Mutating a nanobody against a DUF952 domain-containing protein

The target was a DUF952 domain-containing protein from Neorhodopirellula lusitana.

Target sequence: MPAATICKIITHPELEQAIRTGSFAGSTLDQADGFLHFSTEAQVAGTLAAHYAGATDLWLIRVRTQVLGDDLRWEKSRDGSLFPHLYGTLLTRKVDCIEPIDAQP

Starting nanobody, numbered sequentially along the chain: DVQLVESGGGLVHPGGSLRLSCAASGRTSGILFMGWFRQAPGKDREFVAAIFLSGGNTYYADSVQGRFTISRDNDKNSVYLQMNSLKPEDTAVYYCAAVALRGGKIPIGSLFYWGRGTQVTVSS

Predicted starting complex, target first:
């Protein structure tokens, strides 16, 4: 069952860019892949551990899937788990909330 | 809320300088970001400059880089925009903007708190 809310970990510079421009441009990887990489709530801890270990100045954005329409797809990663991918623009006004997070629990 | 009040706008000749001020009041302890946007008649509101309050990092639009300087006064919850070498294309209403946490999060609906704006006119 697809999650009702999906999450994305972003860096401080990425948040600042989104504030300035009104939309989330995504990471270098997102831009290269052509979609924004998201996680479910349950997948966030794994993403932090795999890609952001020891990092500071991180933020978690939360987006309700109902506001994203057909641009949201659920696609398998290498481990077979489905991850939410957004093929389109995420406007900052569509985000449910933004909160600071720490890579170290 | 956060309430933002701008001051320091006015009329100036090309090449001149102005200093804008923005005072924040209300629930200011959660402010993460203060900055300036501007809007010329018939154009979209555009980013000018920002300062991130916890780290002090500053950012500028390419069109103002090297001419404008943003700074803050922690004791007064105020930010300033020093505008030098002003050009007619800098003519606009300048808006102070802030992003703030509420309950540990940035709430949905309106990302920014906005001031009422102050007019800057650069004419020969």
């Amino acid at each position: 069952m697809p999650a009702a809310t999906i999450c994305k970990i972003i860096t401080h510079p990425e948040l600042e860019q989104a504030i300035r421009t009104g939309s989330f441009a995504g990471s270098t990887l997102d831009q290269a892949d052509g979609f924004l990489h998201f996680s479910t709530e349950a997948q966030v801890a794994g993403t932090l551990a795999a890609h952001y270990a020891g990092a500071t100045d991180l933020w978690l954005i939360r987006v309700r899937t109902q506001v994203l329409g057909d641009d949201l797809r659920w696609e398998k990663s290498r481990d077979g788990s489905l991850f939410p991918h957004l093929y389109g623009t995420l406007l900052t006004r569509k985000v449910d909330c933004i909160e600071p997070i720490d890579a170290q629990p | 809320d956060v309430q933002l009040v701008e001051s320091g706008g006015g009329l100036v000749h090309p090449g001149g300088s102005l200093r804008l001020s923005c005072a924040a009041s209300g629930r200011t302890s959660g402010i993460l970001f203060m900055g300036w946007f501007r809007q010329a008649p018939g154009k979209d509101r555009e980013f000018v400059a920002a300062i991130f309050l916890s780290g002090g990092n500053t950012y500028y639009a390419d069109s103002v880089q090297g001419r404008f300087t943003i700074s803050r006064d922690n004791d007064k919850n105020s930010v300033y925009l020093q505008m030098n070498s002003l050009k007619p294309e800098d003519t606009a209403v300048y808006y102070c903007a802030a992003v703030a946490l509420r309950g540990g999060k940035i709430p949905i609906g309106s990302l920014f708190y906005w001031g009422r704006g102050t007019q800057v006119t650069v004419s020969s």

All structures and outcomes described here were computed predictions, not experimental measurements.

Trial 1 made the mutation Y59R in the binder's CDR2. With it applied, binding was predicted to weaken relative to the starting design. The mutation exchanged an aromatic ring for a flexible, positively charged side chain, but neither version could be placed reliably on the target, so no particular contact accounted for the loss. The starting design remained the current lead.

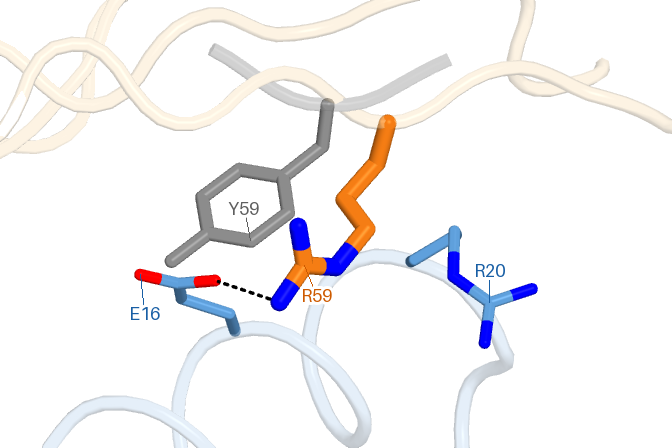
Y59R is shown with target E16 and R20, with the old side chain in gray, the new one in orange and target residues in blue, as in all the close-ups. In every panel, a dashed line is a polar contact in that particular model; the discussion ignores those that don't recur across predictions.

Trial 2 combined K105P and I106Y in CDR3. In the model, the pair appeared to leave the nanobody worse at binding the target. Proline removed a positive charge and restricted the backbone, while tyrosine added bulk next door. The binding geometry was uncertain before and after, and the two effects could not be separated. Neither mutation was kept.

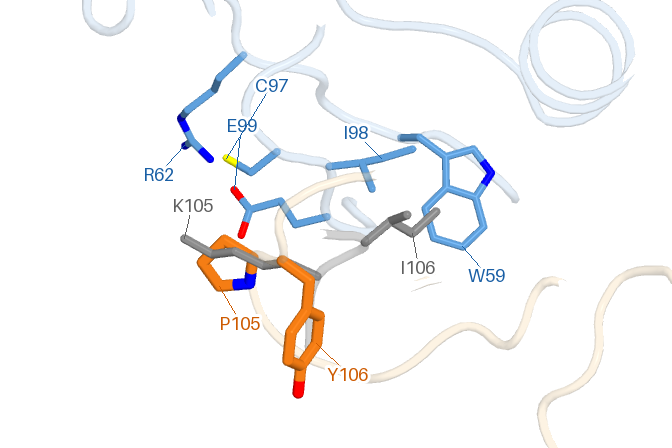
K105P and I106Y are shown with target W59, R62, C97, I98 and E99.

Trial 3 introduced F33A in CDR1. In silico, it lowered affinity for the target. Cutting phenylalanine back to a methyl group may have removed useful hydrophobic surface, although there was no dependable model of the complex to confirm this. The binder retained F33.

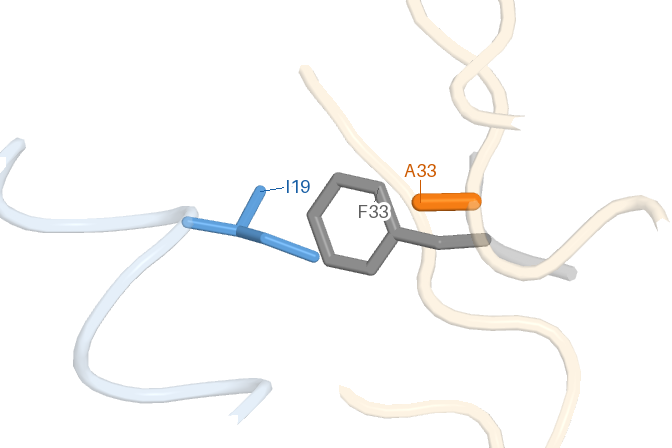
F33A is shown with target I19.

Trial 4 paired L32R in CDR1 with L111F in CDR3. Predicted affinity after these mutations was reduced. One leucine had become charged and the other aromatic, and the nanobody still had no well-defined position on the target. Neither mutation could be blamed individually, and both were dropped.

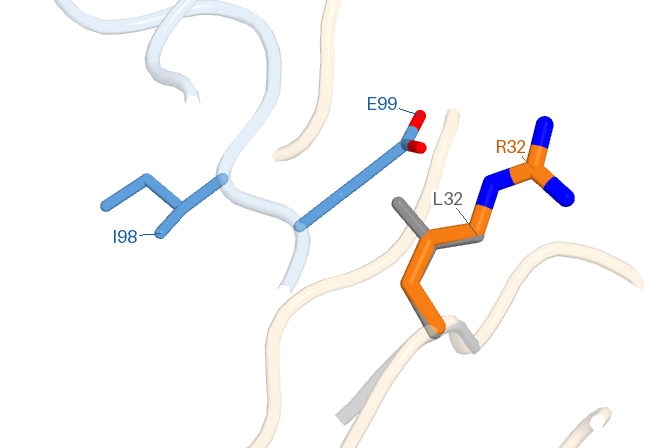
L32R is shown with target I98 and E99, with the old binder superimposed on the new pose.

Trial 5 made three CDR3 mutations, G104D, I106L and I108N. The binder bearing them was predicted to underperform the current lead. Together they replaced a flexible glycine with an acid, reshaped one hydrophobic side chain and made another polar. No trustworthy contacts were available to show which mattered, and the starting sequence stayed in place.

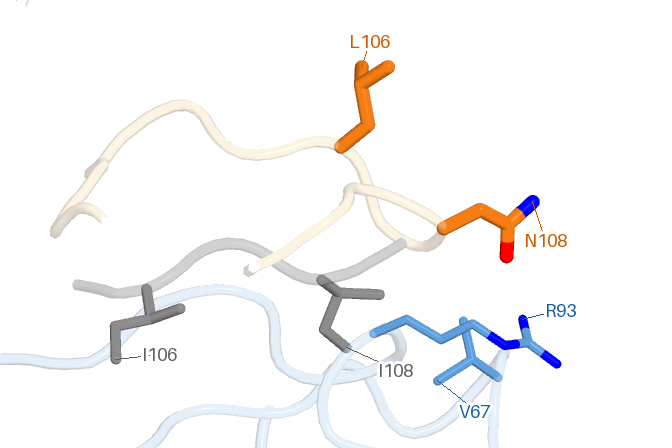
I108N and I106L are shown with target V67 and R93, with the old binder superimposed on the new pose.

Trial 6 combined L32V in CDR1 with F112L in CDR3. Set against this variant, the current lead was expected to be the better binder. Both mutations made a hydrophobic side chain smaller, but with the complex still poorly defined, lost packing was only a possible explanation. The pair was discarded.

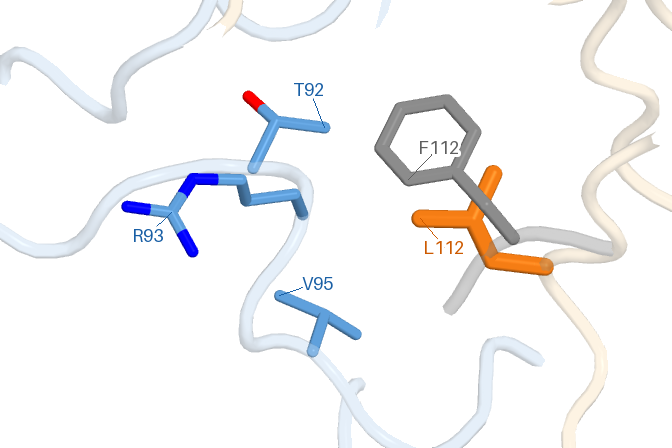
F112L is shown with target T92, R93 and V95, with the old binder superimposed on the new pose.

Trial 7 made the single mutation L32F in CDR1. When it was applied, binding was predicted to strengthen. The leucine version had lacked a reliable placement, whereas F32 now rested against H12, L15 and I19 on a target helix. Residues spaced three or four apart share one face of a helix, and these three offered a largely nonpolar patch.

A broad aromatic ring plausibly covered that patch better than leucine could. This reading also fitted the earlier results with arginine and valine at binder position 32, though each had been accompanied by a second mutation. The L32F variant became the current lead.

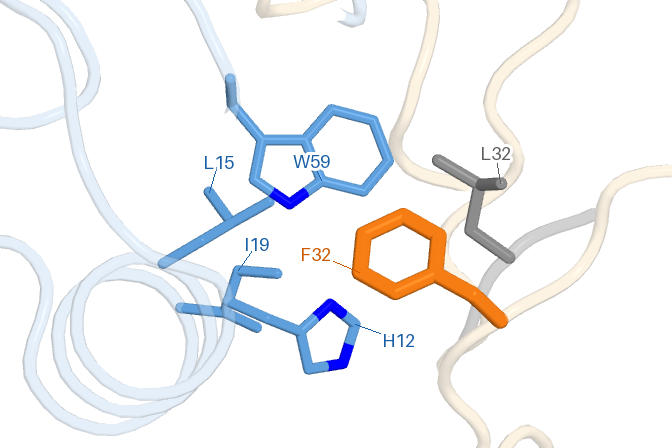
L32F is shown with target H12, L15, I19 and W59.

Trial 8 introduced I108L in CDR3. In the model, it appeared to leave the nanobody far worse at binding the target. Binder I108 had lain against target V95 and I98, and its backbone had formed a hydrogen bond with the backbone of target D96. With leucine, the complex could no longer be modelled with confidence.

Leucine and isoleucine differ only in where the side chain branches, so even a conservative exchange could carry a large predicted cost. Local shape or backbone preference may have mattered, but the contacts did not settle the cause. The current lead kept I108.

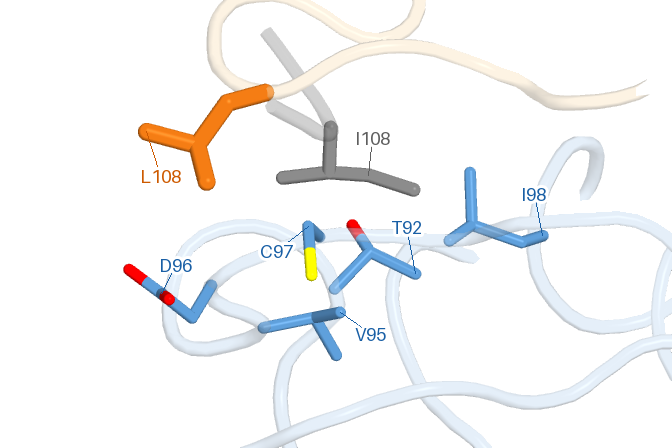
I108L is shown with target T92, V95, D96, C97 and I98, with the variant superimposed on the earlier design's pose.

Trial 9 combined G55S in CDR2 with K105R and P107Y in CDR3. In silico, the set raised affinity for the target. Binder G55 had made no consistent contact, while S55 formed a hydrogen bond with target E16. Binder K105 had lain against target C97 and R62, close to the latter's positive charge, while R105 formed a salt bridge with target E99. Binder P107 had only grazed target D96 and C97, while Y107 packed against C97.

The surrounding interface shifted too. Binder F52 gained contact with target I19, and binder N57 gained a hydrogen bond to target E16. In exchange, binder V99 left target I19, and binder I108 lost both its packing with target V95 and its backbone bond to D96. Better charge pairing and the new hydrogen bonds probably outweighed these losses, but no single mutation could take the credit. All three were carried forward.

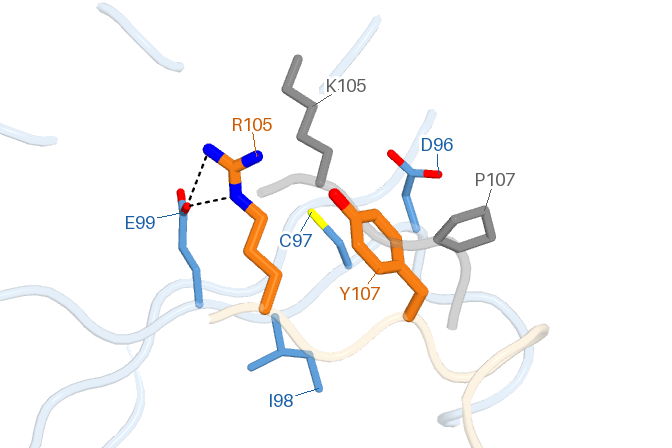
K105R and P107Y are shown with target D96, C97, I98 and E99, with the old binder superimposed on the new pose.

Trial 10 paired N57Y in CDR2 with G104L in CDR3. Predicted affinity afterward was sharply reduced. Binder N57 had been hydrogen-bonded to target E16, and binder G104 had lightly brushed target I98, E99 and P100. The variant had no reliable binding geometry. Tyrosine may have been too large to reproduce the asparagine's bond, or leucine may have disfavored a loop shape open to glycine. The trial could not distinguish these possibilities, and neither mutation was kept.

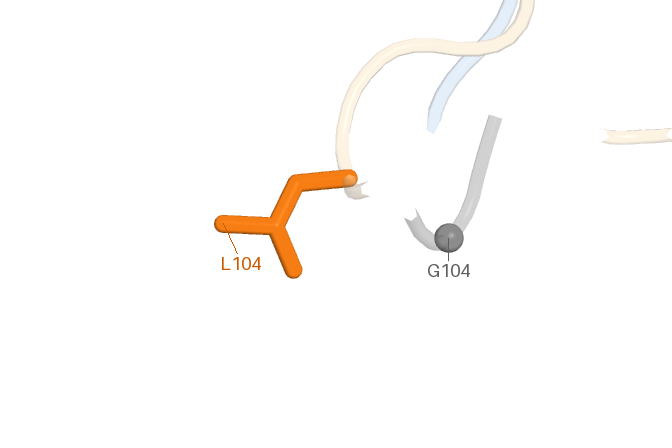
G104L is shown, with no target residue close enough to be drawn.

Trial 11 made one mutation in each CDR: F33L, N57Y and I108S. The binder bearing them was predicted to underperform the current lead by a wide margin. The original residues had each held a different target residue, with F33 against I19, N57 bonded to E16 and I108 against I98. Once all three were replaced, the nanobody's placement became uncertain. N57Y had now appeared in two large setbacks, which made it suspect, but it had not been tested alone. The current lead was unchanged.

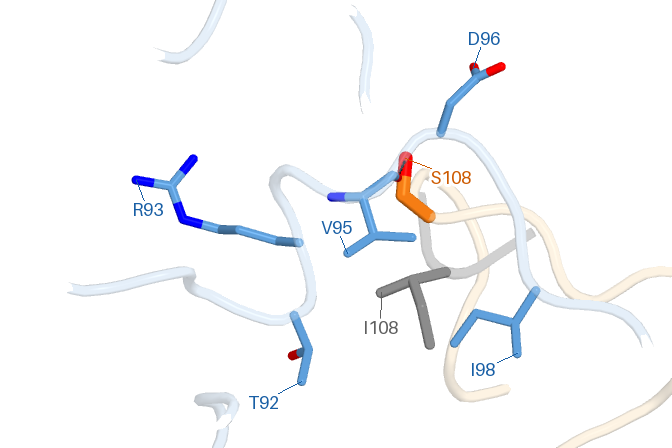
I108S is shown with target T92, R93, V95, D96 and I98.

Trial 12 introduced T58I in CDR2. With this mutation, the variant was expected to surpass the current lead as a binder. Neither threonine nor isoleucine made a lasting contact with the target, yet binder F52 gained packing against target R20, and binder I108 against target T92. The effect therefore seemed indirect. Isoleucine preserved threonine's branching near the backbone while removing its hydroxyl, and may have adjusted how the neighboring residues were presented. T58I joined the current lead.

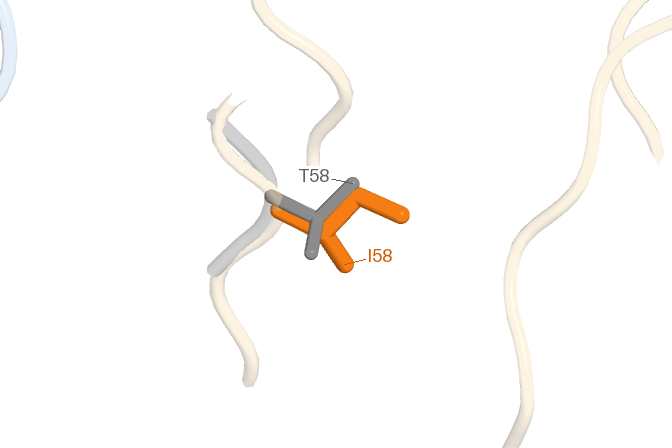
T58I is shown, with no target residue near enough to appear.

Trial 13 combined R105I and S110D in CDR3. When they were applied, binding was predicted to strengthen. In the current lead, binder R105 had been in a mixed environment, forming its salt bridge with target E99 while also lying near the positive target R62. I105 gave up the salt bridge but preserved packing against target C97 and E99, with no charge to repel R62. Binder position 110 made no consistent contact as either serine or aspartate.

Elsewhere, binder I108 recovered its backbone hydrogen bond with target D96 and packed against that residue, while losing target T92. Binder L101 and I106 both lost contact with target W59. One reasonable inference was that a salt bridge offered little when it came with a nearby repulsion, although S110D could also have contributed. Both mutations were carried forward.

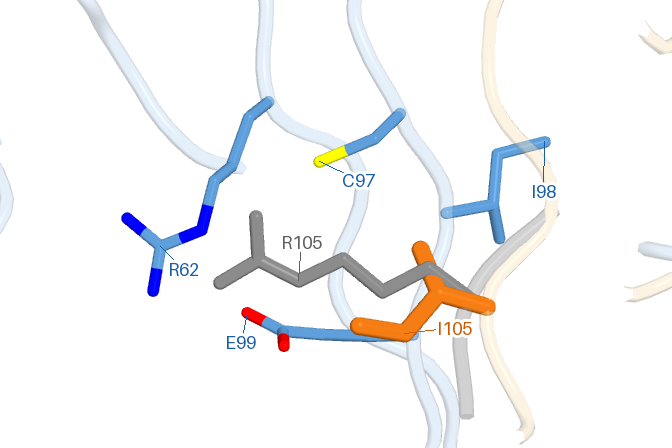
R105I is shown with target R62, C97, I98 and E99.

Trial 14 paired A100V with G109A, both in CDR3. In the model, they appeared to leave the nanobody better at binding the target. Neither position engaged the target steadily before or after, but binder L101 regained its packing against target W59. Both replacements narrowed the backbone's freedom, so they may have helped hold the loop in a suitable shape. Their separate contributions were unknown, and both entered the current lead.

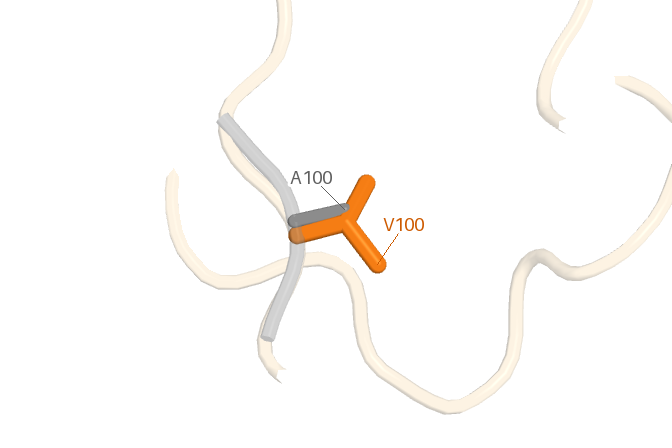
A100V is shown, with no target residue close enough to be included.

Trial 15 introduced I108R in CDR3. In silico, it raised affinity for the target. Like the isoleucine before it, binder R108 packed against target V95 and D96 and made the backbone hydrogen bond with D96. It also added a salt bridge to D96, which apparently outweighed the approach to the positive target R64.

Arginine's long hydrocarbon stem can pack while its tip pairs with an acid. Leucine, asparagine and serine could not offer that combination, though they had been tried in earlier sequences, the latter two alongside other mutations. Position 108 evidently did not require isoleucine's shape, and I108R was kept.

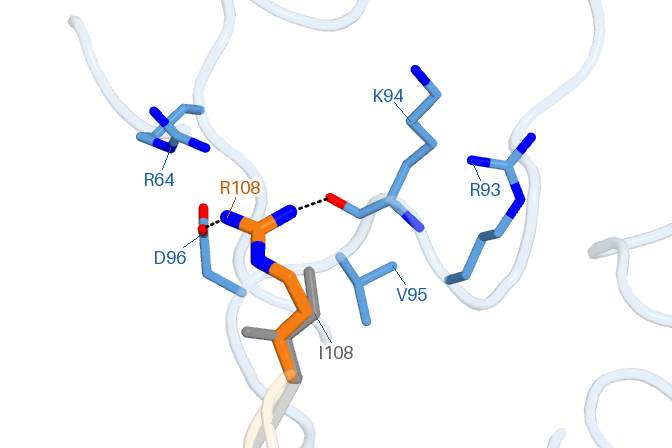
I108R is shown with target R64, R93, K94, V95 and D96.

Trial 16 made the mutation L111N in CDR3. Predicted affinity after the change was reduced. Binder L111 had rested against target T92, whereas N111 made no persistent contact. Asparagine is similar in size to leucine but polar, and was probably a poorer partner for the nonpolar part of the threonine. The current lead retained L111.

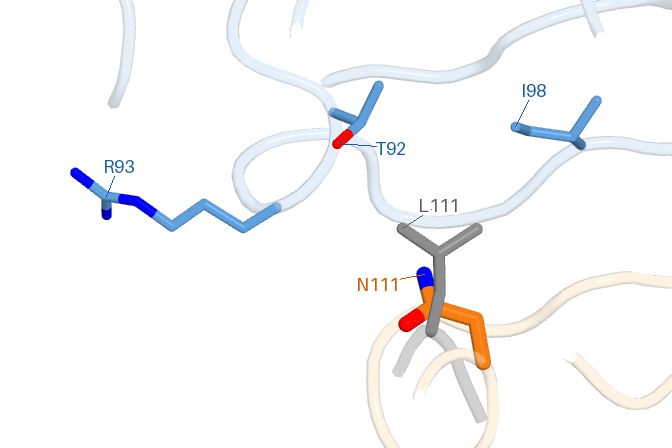
L111N is shown with target T92, R93 and I98.

The best design overall was the one from trial 15, carrying L32F, G55S, T58I, A100V, K105I (by way of arginine), P107Y, I108R, G109A and S110D. It was predicted to bind far better than the starting nanobody, and its interface was modelled with confidence.

Final sequence: DVQLVESGGGLVHPGGSLRLSCAASGRTSGIFFMGWFRQAPGKDREFVAAIFLSSGNIYYADSVQGRFTISRDNDKNSVYLQMNSLKPEDTAVYYCAAVVLRGGIIYRADLFYWGRGTQVTVSS

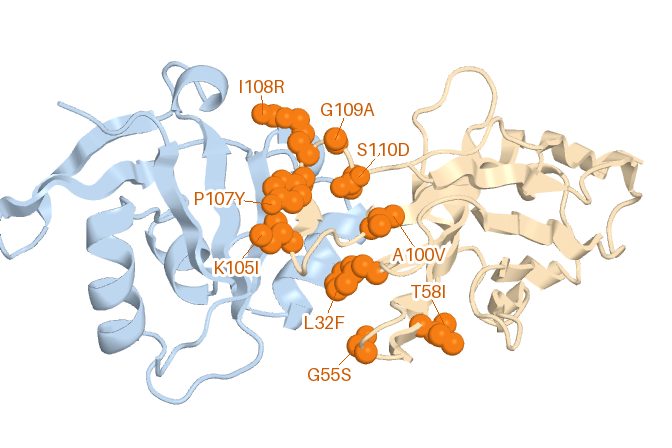
The whole final complex is shown with the target in pale blue, the binder in pale orange and the side chains that differ from the start as orange spheres.

Taken together, the predictions favored a binder that held two parts of this target. The first was the helix spanning target H12 to R20, which suited aromatic and hydrophobic side chains. Binder F32, F33, F52, V99 and F112 gathered around target I19, with F32 also reaching target H12, L15 and W59. Binder F47, a framework residue, joined binder F52 and Y59 against target R20. Target E16 suited hydrogen bond donors, supplied by binder S55, N57 and Y59.

The second part was the target strand from D96 to P100 and its surroundings, held by CDR3. Here the predictions favored backbone hydrogen bonds from binder I106 to target I98 and from binder R108 to target D96, with the arginine also pairing with that acid's charge. Uncharged side chains supplied the remaining packing: binder I105, Y107, L101 and L111 against target E99, C97, W59 and T92, respectively. Mutations without direct contacts, T58I alone and A100V with G109A, were also favored.

The predictions argued against trimming binder F33 to alanine, replacing binder Y59 with arginine, putting leucine at position 108 or putting asparagine at position 111. More tentatively, because the evidence came from combined mutations, they disfavored bulky residues at binder positions 57 and 104, and a positive charge at position 105 near target R62.